The target is a nucleotidyltransferase from Bacteroidales.

Target sequence: MSERDSIIQHLIEALPAFPIKKAWLFGSYAEGTATKDSDVDLLVTYDNEENISLFTIGGIISNLSDIIGKAVDIVEEDCLLPFARKSVDATKILIYERST

Starting nanobody, numbered sequentially along the chain: QVQLQESGGGSVQAGGSLTLSCAASGYEYSPPRMGWFRQAPGKENEGVAAINLRGDSITYADSVKGRFTISRDNAKDTVYLRMNSLKPEDTAIYYCASYGAAPGRVSPKIYWGQGTQVTVSS

All structures here are predicted, and every effect comes from comparing computed interfaces, not from measurement.

The first candidate carries S57→R in CDR2, and its predicted binding is essentially unchanged. The binder's serine has no consistent partner on the target, whereas arginine reaches far enough to rest against target E50. Although their charges are complementary, the two form no salt bridge, and the added contact brings no evident benefit here. The starting design remains the parent sequence.

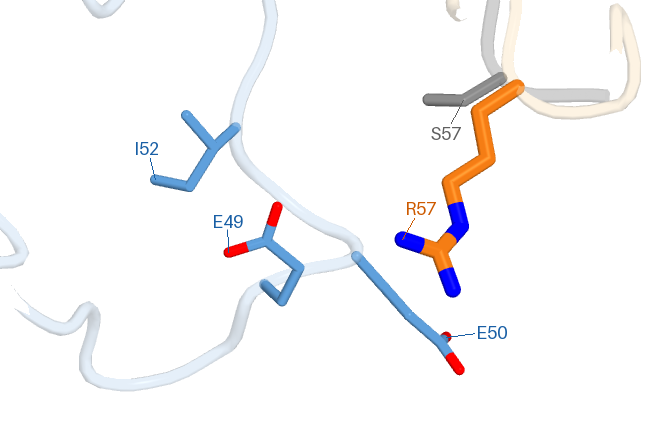
S57→R beside target E49, E50 and I52, with the old side chain in gray, the new one in orange and the target's residues in blue. The close-ups each come from a single predicted structure, whose polar contacts are dashed; a bond that most other predictions lack is treated as absent in the text.

With Y99→H in CDR3, the nanobody is predicted to bind more tightly. Histidine does what tyrosine does, lying against target I57 and hydrogen bonding to the backbone of target I74, while binder I110 loses its contact with target L54. These contacts do not explain the gain, though a smaller polar ring may fit more easily beside the target's strand. This candidate becomes the parent sequence.

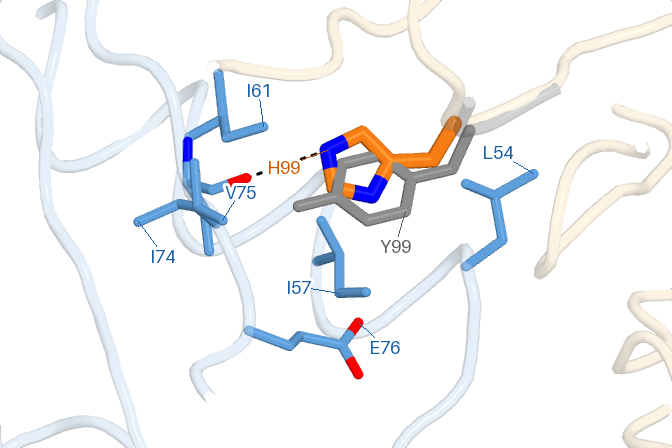
Y99→H among target L54, I57, I61 and I74 to E76.

G35→S, in CDR1, gives a large predicted loss. The glycine only grazes target L54, and with serine in its place the nanobody has no reliable placement on the target. A likely reading is that the absence of a side chain matters here, leaving room for the target's leucine or for the nanobody's own packing. Glycine stays.

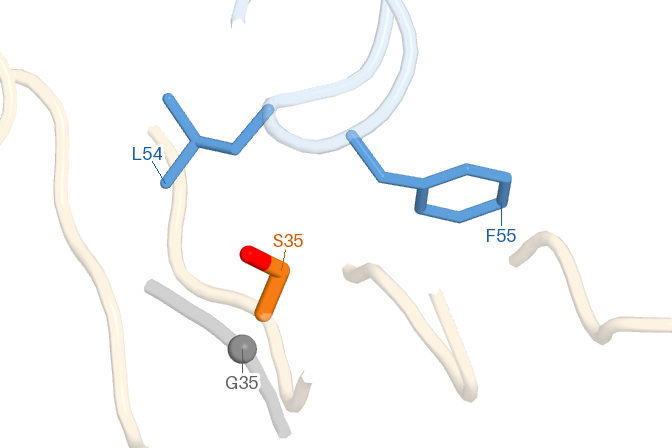
G35→S next to target L54 and F55.

The CDR3 substitution V106→D is predicted to diminish binding sharply. Valine sits against a hydrophobic patch formed by target F26, F83 and A84, whereas the aspartate candidate yields no well-defined complex. Burying a carboxylate there would probably strip it of water without supplying a polar partner.

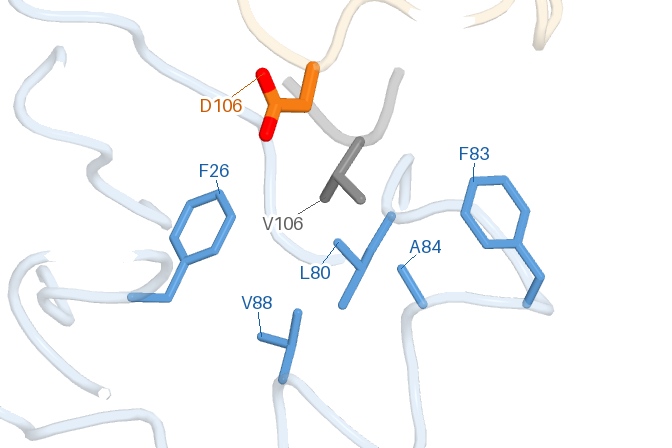
V106→D with target F26, L80, F83, A84 and V88.

V106→Q, at the same position, also ranks far worse than the parent sequence. The valine's fit against target F26, F83 and A84 again gives way to an uncertain binding mode. Since glutamine is neutral, charge alone cannot account for both losses, and the patch appears to prefer a compact nonpolar side chain. V106 is retained.

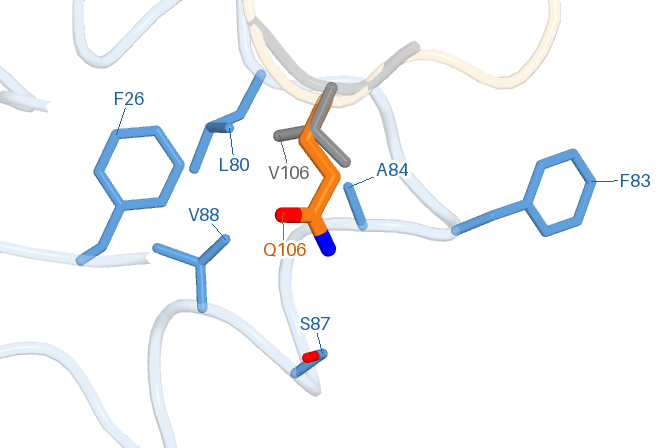
V106→Q with target F26, L80, F83, A84, S87 and V88.

On substituting H99→V, the modelled interaction gets much weaker. Histidine combines contact with target I57 and a hydrogen bond to the backbone of target I74, but the valine candidate cannot be placed with confidence. Valine is short and branched, and its side chain cannot hydrogen bond, so either reach or polarity could be what is missing.

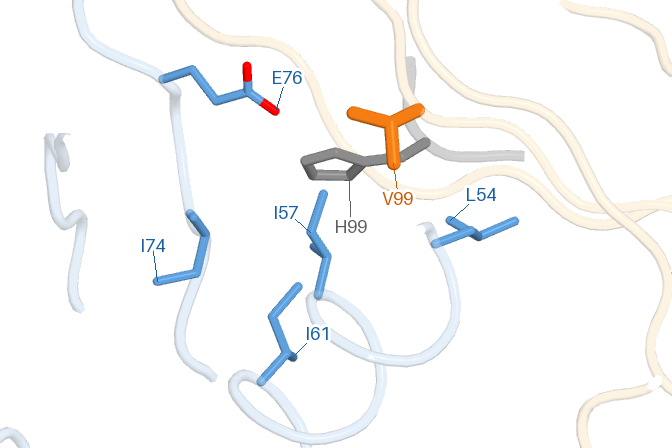
H99→V among target L54, I57, I61, I74 and E76.

The candidate with S107→Y in CDR3 is predicted to bind far more weakly. In the parent sequence, serine hydrogen bonds to target D41 and lies against target D73, and with tyrosine no dependable arrangement emerges. Tyrosine keeps a hydroxyl but carries it at the end of a large ring, which is probably too bulky for the space beside these two strand residues.

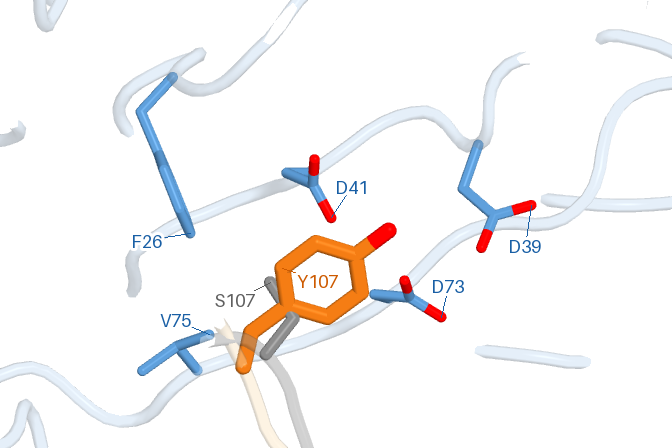
S107→Y, laid onto the parent's pose, near target F26, D39, D41, D73 and V75.

H99→L brings a large predicted loss. The histidine's contacts with target I57 and I74 give way to a poorly defined complex. Leucine is longer than valine and should suit an isoleucine neighbour, so hydrophobic contact seems insufficient. What tyrosine and histidine share, and both aliphatic residues lack, is a flat ring with a hydrogen bonding group. The parent sequence keeps H99.

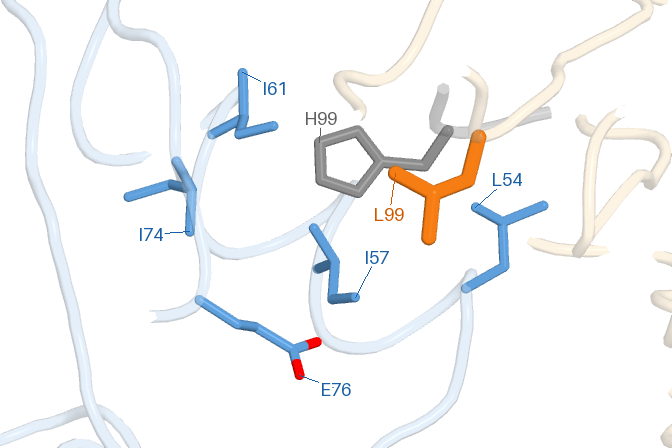
H99→L among target L54, I57, I61, I74 and E76.

K109→R, in CDR3, ranks far worse. Lysine forms salt bridges with target D39 and D73, and arginine forms both as well, so the contacts leave the result unexplained. Possibly the compact ammonium group suits this acidic pair better than a broad guanidinium group does. Conserving a charge, and even its partners, need not conserve predicted affinity.

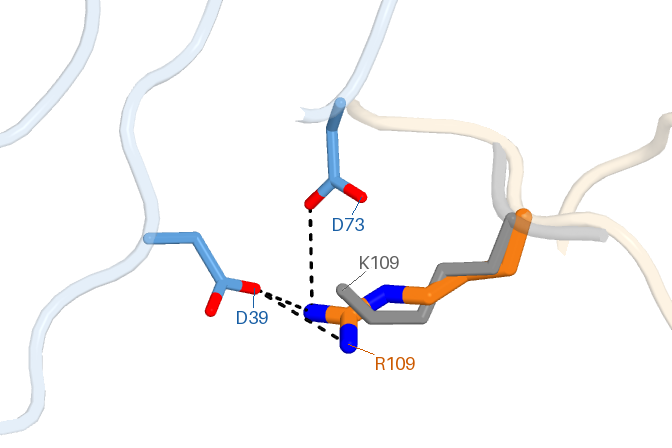
K109→R facing target D39 and D73.

With G104→K in CDR3, the modelled interaction gets weaker. Glycine and lysine alike only brush target F83. Elsewhere, binder Y29 gains contact with target P82, binder S57 hydrogen bonds to the backbone of target E50, and binder I110 regains target L54. These additions do not account for a loss, which may instead reflect the loop's reliance on glycine's backbone freedom. The substitution is dropped.

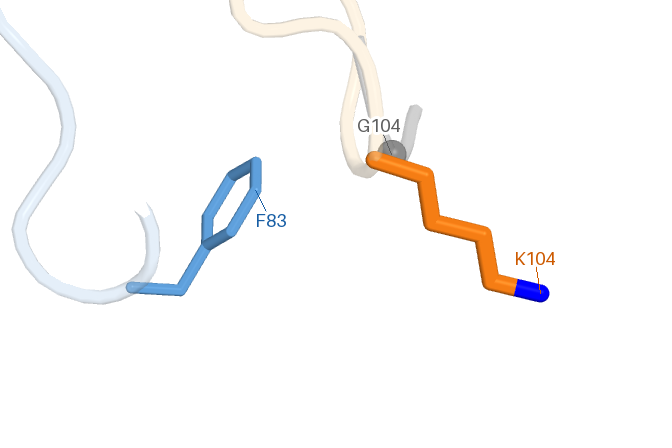
G104→K near target F83.

S57→R, now made in the parent sequence that carries H99, is predicted to boost binding. Serine makes only glancing contact with target E50 and I52, while arginine settles against E50, plausibly helped by the acidic character of that stretch. The same contact makes no clear difference in the starting design, which suggests that the value of a substitution depends on its background. The parent sequence now carries R57 and H99.

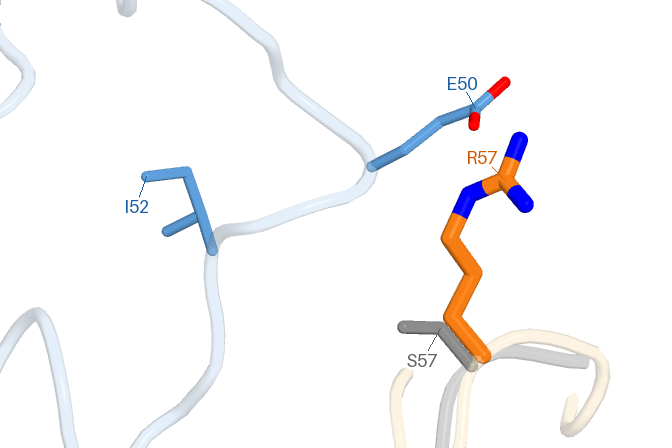
S57→R beside target E50 and I52.

K109→Y is predicted to diminish binding greatly. It removes the charge that pairs with target D39 and D73, and the nanobody's position on the target becomes uncertain. A neutral aromatic ring is presumably a poor match for two carboxylates, and lysine is kept.

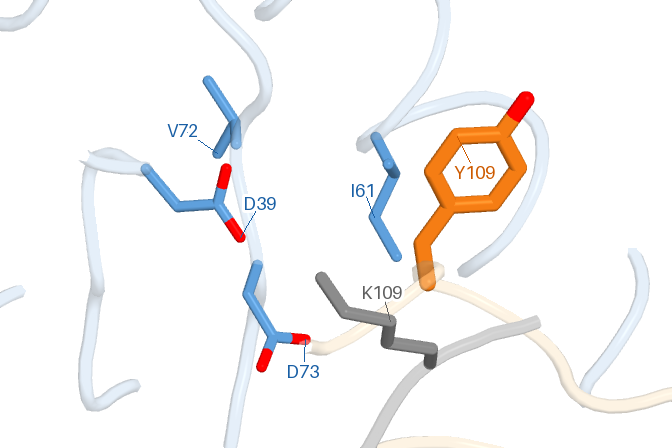
K109→Y with target D39, I61, V72 and D73.

The CDR1 candidate P32→L ranks far worse than the parent sequence. Proline has no steady contact at this stage, and leucine reaches target C79. Binder S107 also gains target V75, and binder I110 gains target L54 and I57. However, the neighbouring binder residue R33 loses its salt bridge to target E49, along with both its packing against target I52 and its hydrogen bond to that residue's backbone. Proline's rigidity may hold R33 in place, a role apparently worth more than the added contacts.

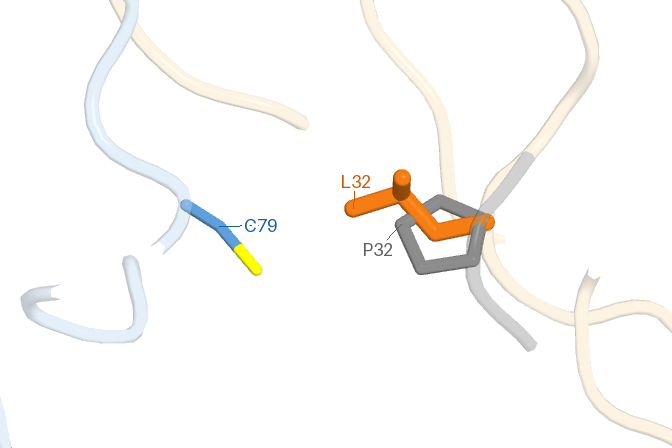
P32→L next to target C79.

For S107→N, the result is a large predicted loss. Serine hydrogen bonds to target D41 and touches target D73, whereas asparagine hydrogen bonds to both and also meets target F26 and V75. Binder K109 gains packing against D73, but binder V106 loses its contact with F26. The larger side chain may therefore win its contacts at the expense of the adjacent hydrophobic fit. Serine stays.

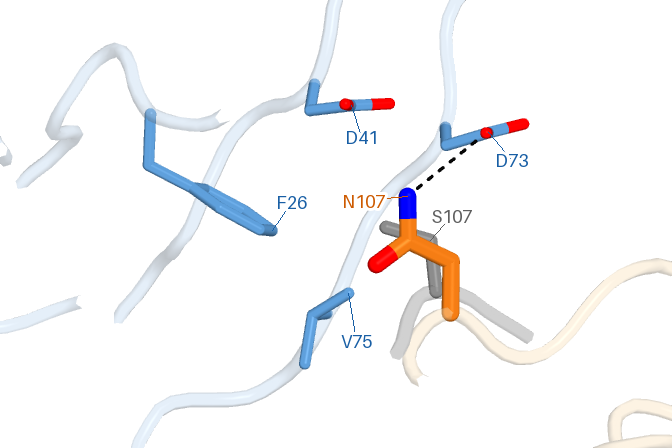
S107→N among target F26, D41, D73 and V75.

With K109→S, the nanobody is predicted to bind much more weakly. The salt bridges to target D39 and D73 disappear, and the short serine scarcely reaches D73. Renewed contact between binder I110 and target L54 does not compensate. Taken with the arginine and tyrosine candidates, this suggests that the site needs both the charge and the shape of lysine.

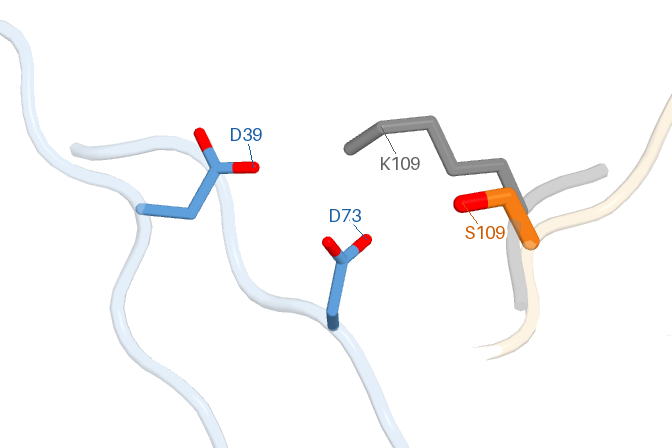
K109→S facing target D39 and D73.

P108→H, in CDR3, produces a large predicted gain. Proline rests on target V75, and histidine keeps that contact while extending to target C79. Binder T59 also picks up target S53, although binder S107 gives up its hydrogen bond to target D41. The imidazole ring probably covers this surface more fully, and release from proline's backbone constraint may contribute too. H108 joins R57 and H99 in the parent sequence.

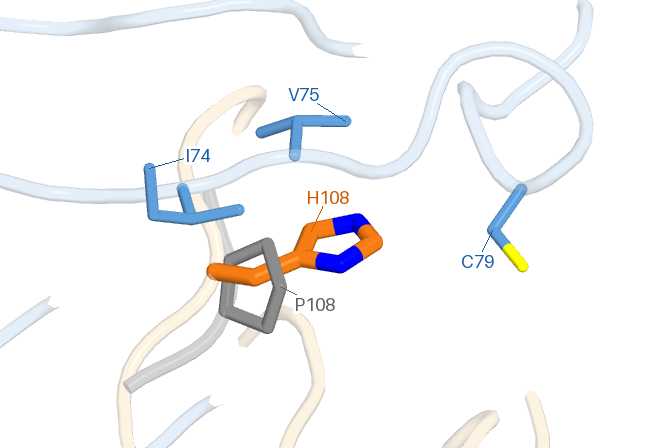
P108→H with target I74, V75 and C79.

R105→G, in CDR3, leaves the modelled interaction about as strong as before. Both residues only skim target L81 and F83. Binder R33 gains packing against target E76 and binder S107 recovers its hydrogen bond to target D41, with no net effect. The arginine side chain seems to contribute little to recognition, and the parent sequence is unchanged.

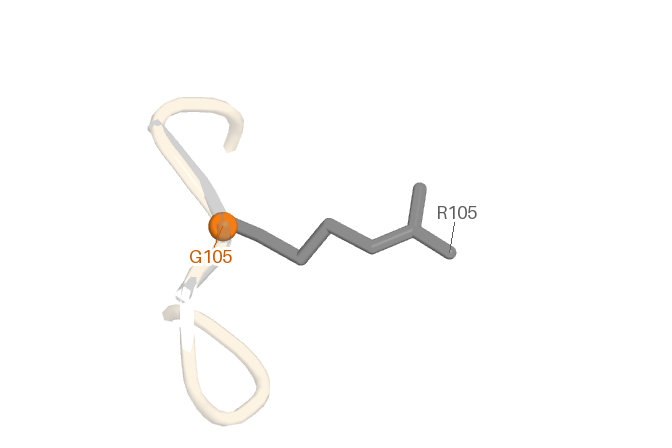
R105→G, with no target residue close enough to be drawn.

The candidate with Y29→F in CDR1 ranks level with the parent sequence. Either ring lies against target L81, which suggests that the contact depends on the nonpolar ring and has little use for the hydroxyl. Tyrosine is retained.

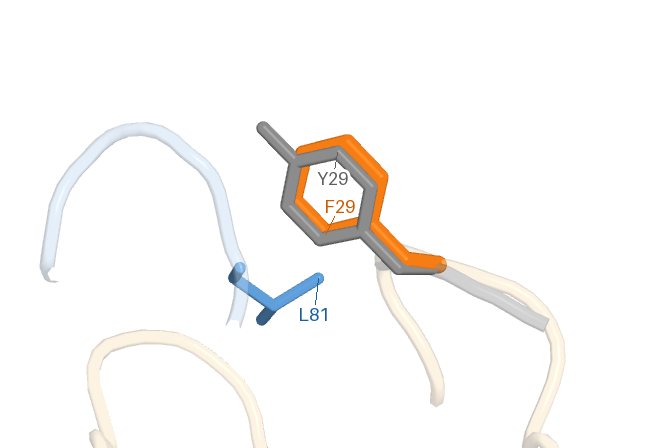
Y29→F against target L81.

S107→T makes no appreciable difference to predicted binding. In this parent sequence serine touches target D73, while threonine touches target F26 and D41 instead. A small hydroxyl-bearing residue appears to fit where asparagine and tyrosine do not, although those two are tested in a background without H108. The substitution is not carried forward.

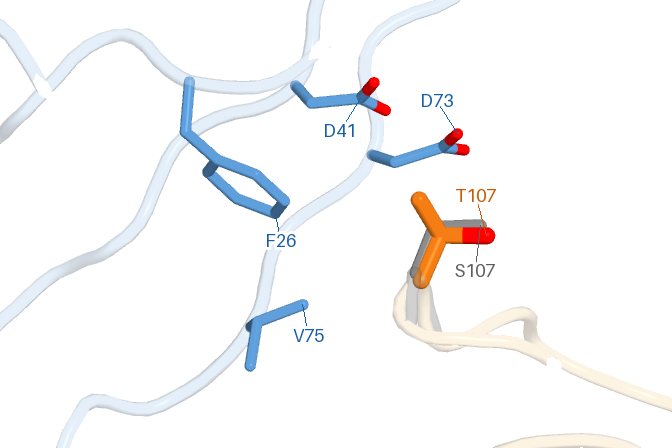
S107→T among target F26, D41, D73 and V75.

The best design overall carries S57→R/Y99→H/P108→H. It is predicted to bind far more tightly than the starting nanobody, and its interface is modelled with confidence.

Final sequence: QVQLQESGGGSVQAGGSLTLSCAASGYEYSPPRMGWFRQAPGKENEGVAAINLRGDRITYADSVKGRFTISRDNAKDTVYLRMNSLKPEDTAIYYCASHGAAPGRVSHKIYWGQGTQVTVSS

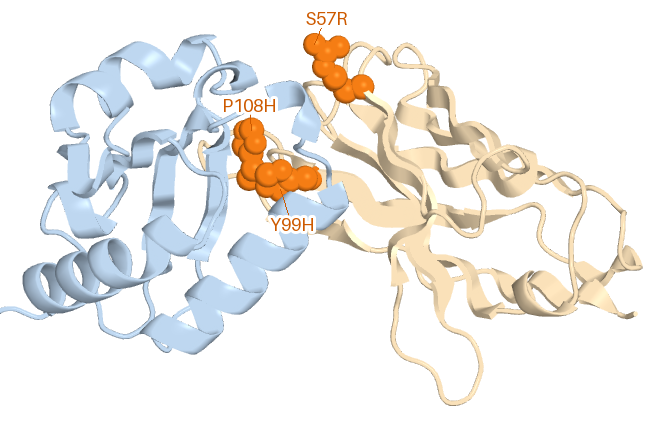
The whole final complex, with the target in pale blue, the binder in pale orange and the side chains of S57→R/Y99→H/P108→H as orange spheres.

Against this target, the predictions favor a CDR3 that matches adjacent nonpolar and acidic surfaces residue by residue. Binder position 99 does best with a ring that can hydrogen bond, histidine ahead of tyrosine, to meet target I57 and the backbone of I74. Position 106 favors a compact hydrophobe, valine, against target F26, F83 and A84. Position 107 suits a small serine or threonine beside target D41 and D73, and position 109 calls for lysine between target D39 and D73. Histidine at 108, spanning target V75 and C79, gives the largest predicted gain.

Outside CDR3, binder R33 forms salt bridges with target E49 and E76 and hydrogen bonds to the backbone of target I52, apparently supported by binder P32. Arginine at binder position 57 helps beside target E50 once H99 is present. Binder F37, A50 and T59 gather around target F55, and binder I110 meets target I61, though neither these positions nor R33 are tested by substitution. Binder position 29 accepts tyrosine or phenylalanine against target L81, and position 105 can do without its side chain.

The predictions disfavor polar or charged residues at binder position 106, aliphatic ones at 99, side chains larger than threonine at 107, and every tested replacement for K109, including arginine. They also favor leaving the binder's P32, G35 and G104 in place, despite their slight contact with the target. Added contacts are a poor guide on their own, especially when a neighbouring residue loses its hold as they form.